# A helical minibinder for coiled-coil domain-containing protein 115

The target is coiled-coil domain-containing protein 115 from Ditrysia, possibly a single domain of it. Its binding site is a helical surface where a strip of nonpolar side chains runs among charged and polar ones.

Target sequence: MPEQKQDAPSETVASELLDKIIVKQLHLMEEKMRCELNIESSIKNGSIHLAKSRYIMGQSSVSTARLPTESSTDFSASTVCETVQEDGVEQMRVVENDADNMVNPIRWFGVLVPQNMHKAQSIFQNTINFVVECVNVQLQLQRNSKLIEMLKQYINFEKLT

Starting binder, 63 residues: SDEEEMVRSSLELARRLKRMARRASPEEAAEIEAHAERVYNHMRAHGETSSPNFLILFFFLYS

Structure prediction before any mutation:
């Protein structure tokens, strides 16, 4: 019988860990699904509010010609994302932009806007949080998938020796 | 082939998940099955049917 290696897990320990990691993979897949559904719902609801705002204001004041576009302005986003390392794990997080050149898009209309426009802006701003959550879950899924593959290879190697 | 290995690996992982669900309490087993079904239906609806994760869920639910 070969001697047990001091720092290497036995096949039984590795198999039990693989079982736990598979359950974690399932939970991560559902978490990603929930983030994706939240993003889809937010875009749908924000678009509905924007369309209602255009209808209310389209009789008098709101047009695409008055909205900022990439061809008319350089804007600094009020919310930005950054990648950070936490305990050797890559993560993305939301950071509020403090630059003086921040622009609230609703101010471009120069008039009192319908409540639907304010709701649309709030919804789209919150959508960024769901996107960041989705990216972080995807990163966890990728790391967990690599761990699954490593454990499978280790277990198969131990069976051959 | 690569396809044969992916199917074999996915089936093994699904069998492990089934054994764990059988060992779990009825409440935990129901939660695992509910999670798998929701994710499976989501992936199927979005055309994510060629991934190893989808195959694992398919085998877990229907084999």
């Amino acid at each position: 019988m070969p001697e047990q290696k001091q720092d290497a897990p036995s096949e039984t320990v590795a198999s039990e860990l693989l079982d736990k990691i598979i359950v974690k993979q399932l939970h991560l897949m559902e978490e990603k699904m929930r983030c994706e559904l939240n993003i889809e719902s937010s875009i749908k609801n924000g678009s509905i509010h924007l369309a209602k705002s255009r209808y209310i204001m389209g009789q008098s004041s709101v047009s695409t010609a008055r909205l900022p576009t990439e061809s008319s302005t350089d804007f600094s986003a009020s919310t930005v994302c950054e990648t950070v390392q936490e305990d050797g794990v890559e993560q993305m997080r939301v950071v509020e932009n403090d630059a003086d050149n921040m622009v609230n898009p609703i101010r471009w209309f120069g008039v009192l806007v319908p409540q639907n426009m304010h709701k649309a802006q709030s919804i789209f701003q919150n959508t960024i949080n769901f996107v960041v959550e989705c990216v972080n879950v995807q990163l966890q899924l990728q790391r967990n998938s690599k761990l699954i593959e490593m454990l499978k290879q280790y277990i198969n190697f131990e069976k051959l020796t | 082939s690569d396809e044969e290995e992916m199917v074999r690996s996915s089936l093994e992982l699904a069998r492990r998940l089934k054994r764990m669900a059988r060992r779990a309490s009825p409440e935990e087993a129901a939660e695992i099955e509910a999670h798998a079904e929701r994710v499976y239906n989501h992936m199927r609806a979005h055309g994510e049917t060629s991934s190893p994760n989808f195959l694992i869920l398919f085998f877990f639910l229907y084999s």

Binder helix 1 lies against target D19, I22, V23 and K152. Helix 2 follows the target from L26 to L37, and helix 3 meets target Q25 and M29. Every structure and effect described here is predicted, and none rests on a binding measurement.

Each mutant is made from the reference, the best design so far, and compared with it. Mutated positions always belong to the binder.

## Helix 1 and its neighbours

S to D at position 9 is predicted to be tolerated, and the reference stays unchanged. A hydrogen bond to target K152 becomes a salt bridge, apparently with no net benefit.

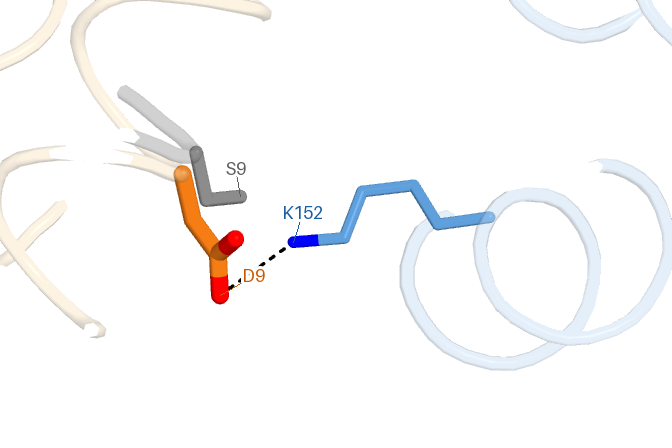
S to D at position 9 beside target K152, with the old side chain gray, the new one orange and target residues blue. Here and below, any dashes link polar atoms that lie close in one sampled model; the description keeps to bonds found in a majority of the models.

Combining R to M at position 16 with N to W at position 53 is predicted to be damaging. Binder R16 hydrogen-bonds to target S15, pairs with D19 and lies against L18 and I22, while binder N53 hydrogen-bonds to target Q25 and touches M29. The mutant cannot be placed reliably. Lost polar contacts are a plausible cause, but neither mutation can be singled out.

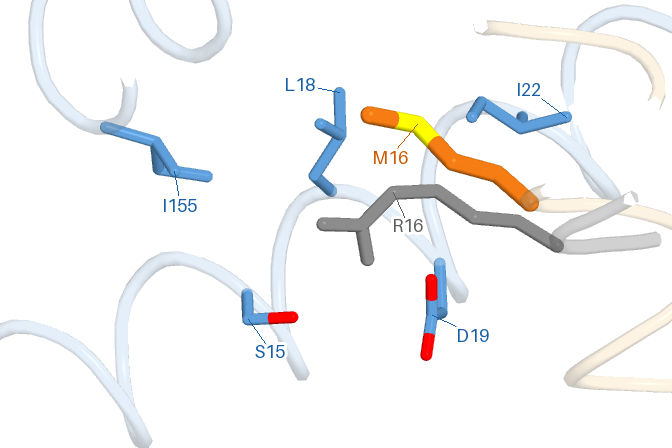
R to M at position 16, with target S15, L18, D19 and I22.

L to F at position 17 is predicted to be severely damaging. The leucine rests against target I22, and the mutant has no dependable bound model. A rigid ring may fit poorly among the present neighbours.

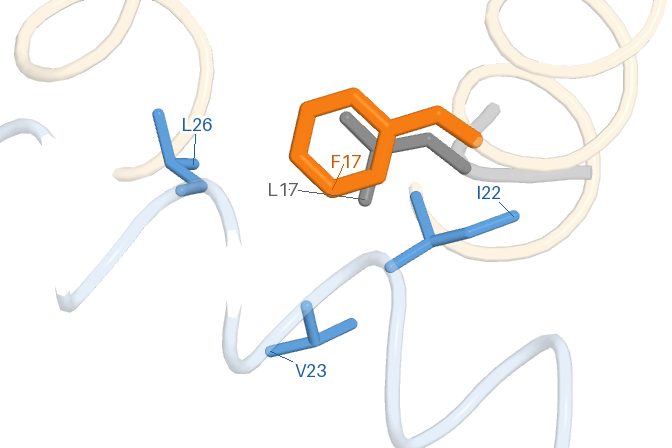
L to F at position 17, with target I22, V23 and L26.

L to F at position 13 together with L to Y at position 17 is predicted to be highly damaging. Both leucines touch target I22, and binder L13 also meets target K152. Two rings could crowd this patch, although the mutant's placement is too uncertain to show it.

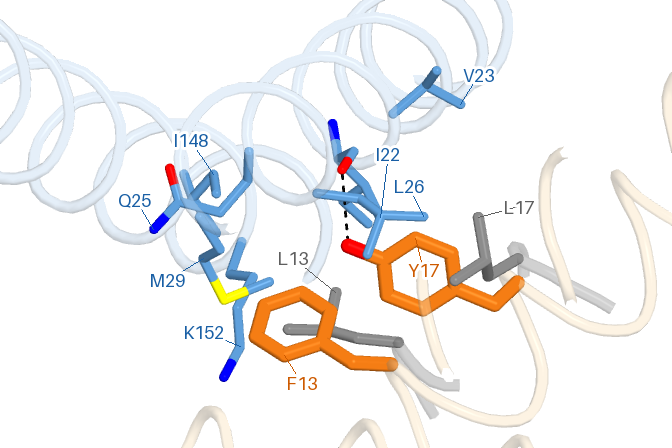
L to F at position 13 and L to Y at position 17, with target I22, L26, I148 and K152.

For S to E at position 9, the predicted effect is damaging. Serine hydrogen-bonds to target K152, whereas glutamate yields no trustworthy complex. Since aspartate is tolerated, length is a likelier problem than charge.

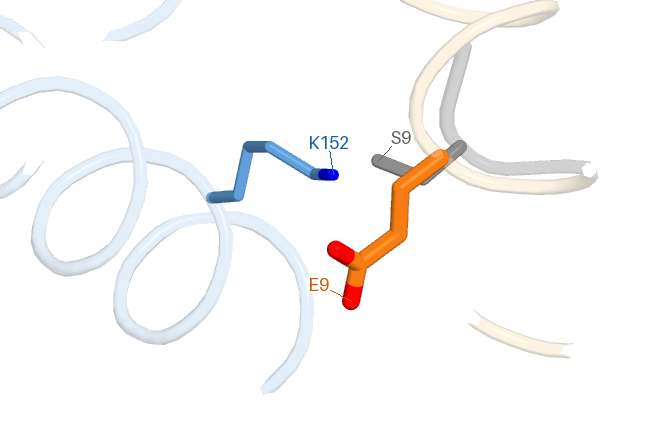
S to E at position 9, with target K152.

## Helix 2 and the patch around target V23

H to Y at position 42 is predicted to be strongly advantageous, and this mutant becomes the reference. Tyrosine keeps the histidine's contacts with target M33 and L37 and its hydrogen bond to E36, and it also lies against E36. The larger ring probably covers more of this mixed surface while still offering a polar group.

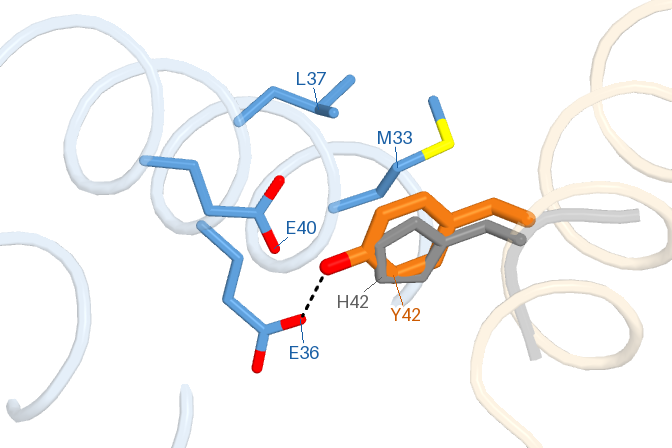
H to Y at position 42, with target M33, E36, L37 and E40.

M to I at position 20 with H to R at position 46 is predicted to be advantageous, and both pass into the reference. Isoleucine touches target D19 and V23, as methionine does. Arginine gives up the histidine's hydrogen bond to target E40 and only grazes E36. Binder R16 loses its bond to the target S15 backbone, and binder L17 loses contact with target V23. These contacts do not explain the gain, which belongs to the pair.

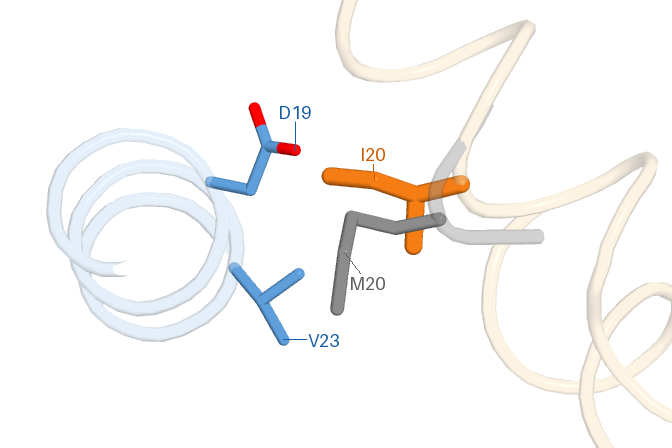
M to I at position 20, with target D19 and V23.

R to Y at position 38 is predicted to be very damaging. A salt bridge to target E30 gives way to packing against E30 and R34. Binder V39 gains contact with target M33, while binder Y42 loses its packing against target E36. The new packing seems a poor substitute for the charge pair.

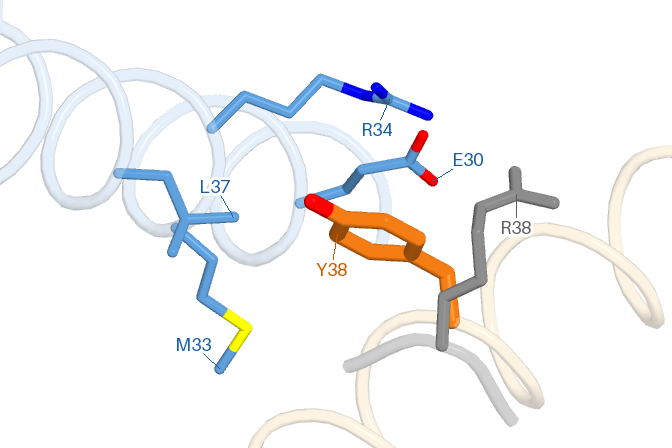
R to Y at position 38, with target E30, M33, R34 and L37.

With Y to Q at position 42, the predicted effect is severely damaging, and no reliable bound arrangement emerges. Glutamine can form hydrogen bonds but lacks the ring that histidine and tyrosine lay against target M33 and L37, which suggests that the flat surface matters.

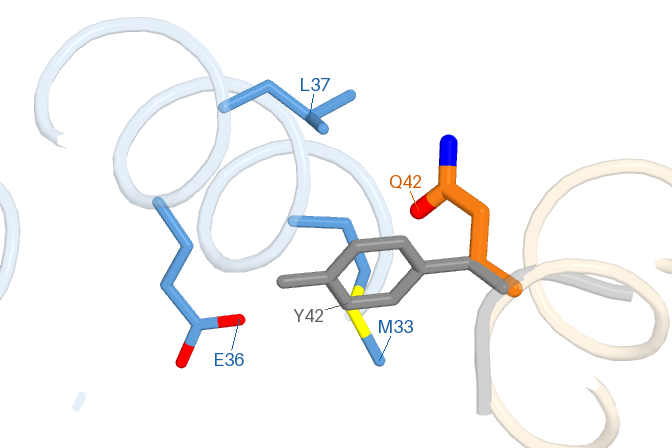
Y to Q at position 42, with target M33, E36 and L37.

## The strip from target I22 to M29

N to V at position 53 is predicted to be highly damaging. Valine still touches target M29 but cannot hydrogen-bond to Q25. Binder L17 and L57 also lose their respective contacts with target I22 and M29, and binder E48 leaves the vicinity of the like-charged target E36. The asparagine may therefore help align the whole binder.

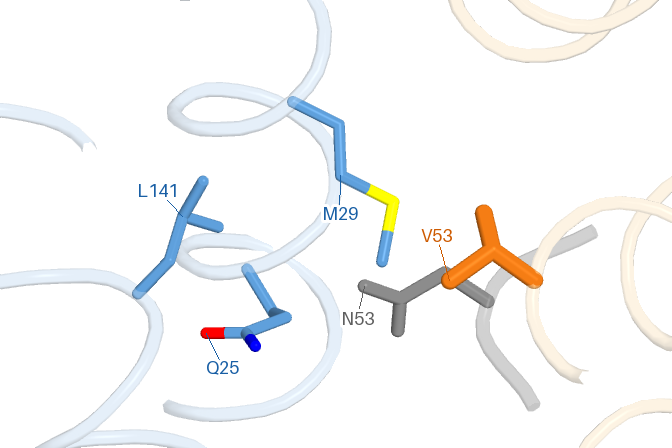
N to V at position 53, with target Q25, M29 and L141.

Together, L to P at position 13 and I to W at position 20 are predicted to be damaging. Proline retains target I22 but loses I148 and K152, while tryptophan retains V23 but loses D19. Nearby, binder S9 rearranges its bond to target K152, and binder R16 and L17 regain their earlier contacts. Proline often disturbs helices, but its share of the harm is not isolated.

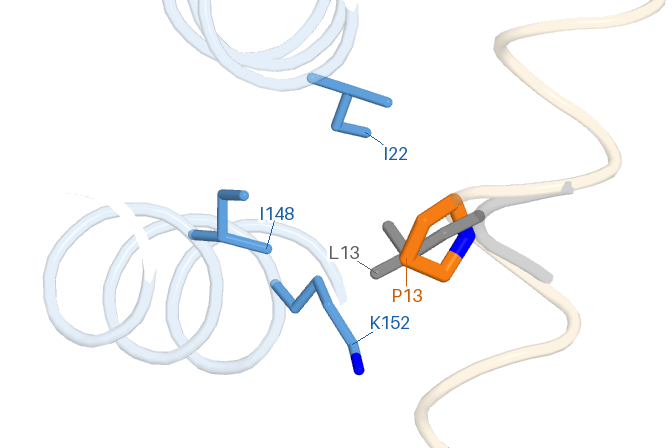
L to P at position 13, with target I22, I148 and K152.

V to F at position 39 is predicted to be severely damaging. Valine sits against target M29 and E30, and the mutant cannot be docked with confidence. There is probably too little room here for a ring.

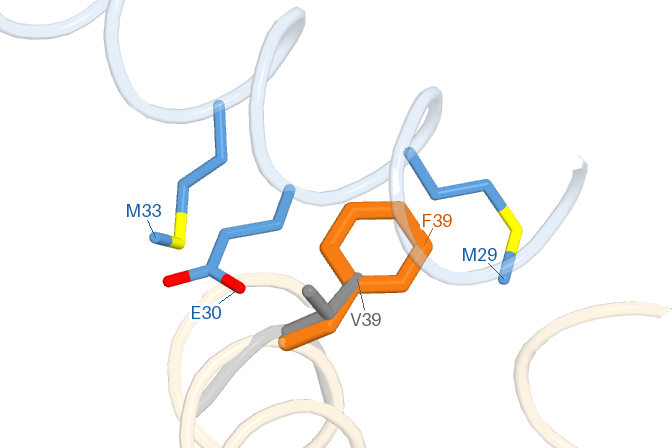
V to F at position 39, with target M29, E30 and M33.

L to V at position 57 is predicted to be tolerated, and the reference keeps leucine. Packing against target M29 dwindles to glancing contact with L26 and M29, so close contact at this position appears dispensable.

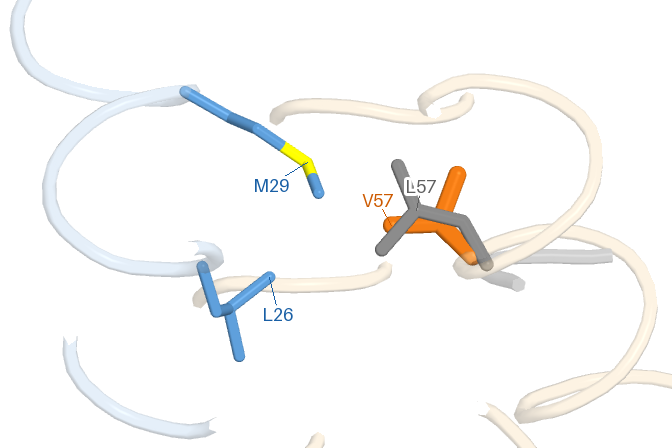
L to V at position 57, with target L26 and M29.

## Around target D19 and L26

For I to V at position 20, the prediction is a tolerated change, which is not carried forward. The shorter side chain keeps target D19 and loses V23 at no evident cost.

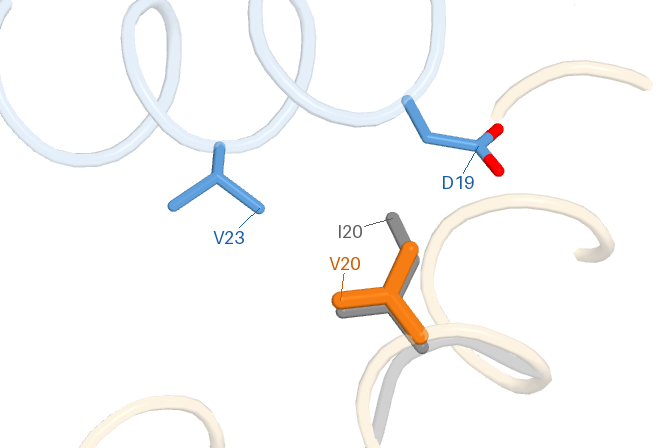
I to V at position 20, with target D19 and V23.

R to S at position 23 is predicted to be tolerated, leaving the reference as it is. Arginine only brushes target D19, and serine makes no lasting contact, so there is probably little to lose.

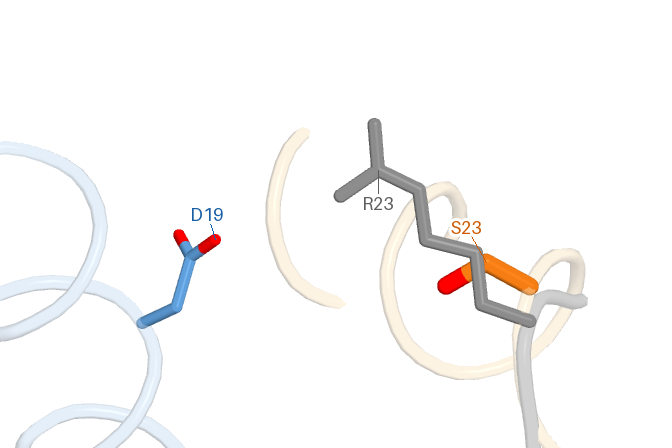
R to S at position 23, with target D19.

R to H at position 23 is likewise predicted to be tolerated and is not retained. Histidine finds no stable partner on the target either, consistent with a position at the rim of the interface.

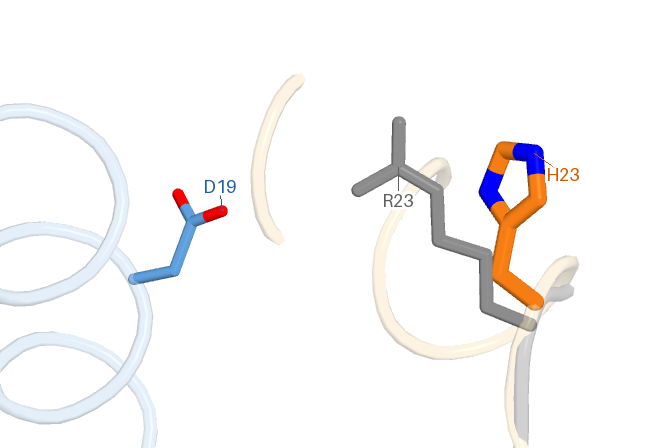
R to H at position 23, with target D19.

H to I at position 35 is predicted to be advantageous and joins the reference. Isoleucine stays against target L26 and E30, giving up contact with H27 and a hydrogen bond to E30. Binder I32 now reaches target L26, binder I20 reaches target I22, and binder R16 recovers its bond to the target S15 backbone. A compact nonpolar residue may let the helices settle better on the strip.

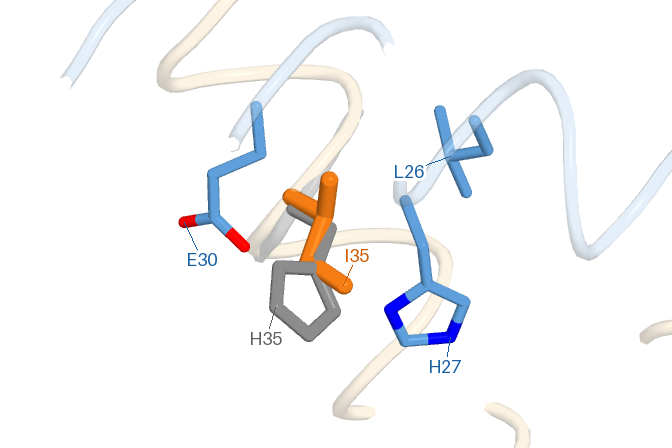
H to I at position 35, with target L26, H27 and E30.

L to Y at position 17 with I to R at position 20 is predicted to be tolerated, and the reference stands. Tyrosine lies against target I22 and L26 and hydrogen-bonds to the I22 backbone, while arginine keeps only V23. Binder L13 and R16 both lose target I22, and R16 loses its backbone bond to target S15, so gains and losses may cancel. The earlier mutants with a ring at position 17 fare much worse, suggesting that its fit depends on the surrounding residues.

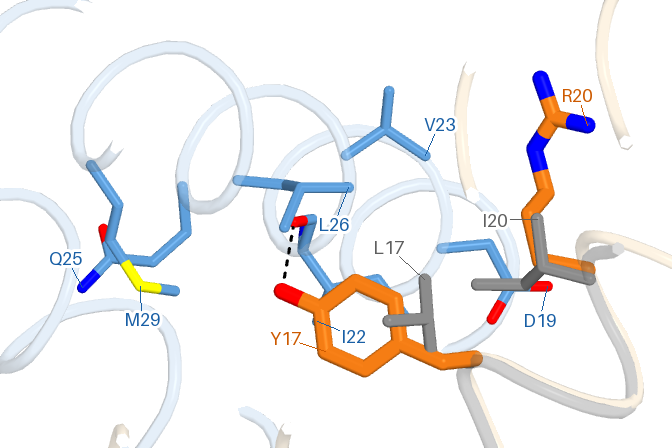
L to Y at position 17 and I to R at position 20, with target D19, I22, V23 and L26.

## The whole interface

The best design carries M to I at position 20, H to I at position 35, H to Y at position 42 and H to R at position 46. Relative to the start, this set is predicted to be strongly advantageous. In its model, binder R46 forms a salt bridge with target E40, as does binder E12 with target K152.

Final binder: SDEEEMVRSSLELARRLKRIARRASPEEAAEIEAIAERVYNYMRARGETSSPNFLILFFFLYS

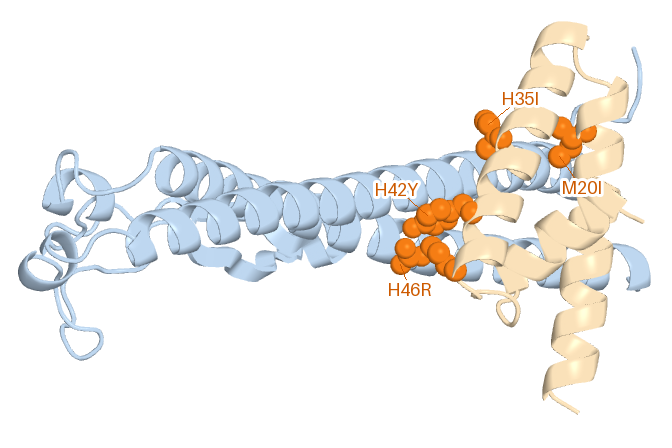
The final complex, with the target pale blue, the binder pale orange and side chains that differ from the start as orange spheres.

The predictions favor aliphatic side chains along the target's nonpolar strip, notably binder I35 and a small V39, accompanied by L13, L17 and I20. Beside the strip they favor matched polar partners: binder R38 for target E30, binder N53 for target Q25 and, less certainly, binder R16 for target S15 and D19. At binder position 42 they favor tyrosine, whose ring covers target M33 and L37 while it hydrogen-bonds to E36.

Binder positions 20, 23 and 57 allow some variation, and position 9 accepts serine or aspartate. The changes to avoid are glutamate at 9, a bulky ring at 39, and loss of the charge at 38, the ring at 42 or the amide at 53. Proline at 13 is suspect, and a ring at 17 is risky unless its neighbours accommodate it.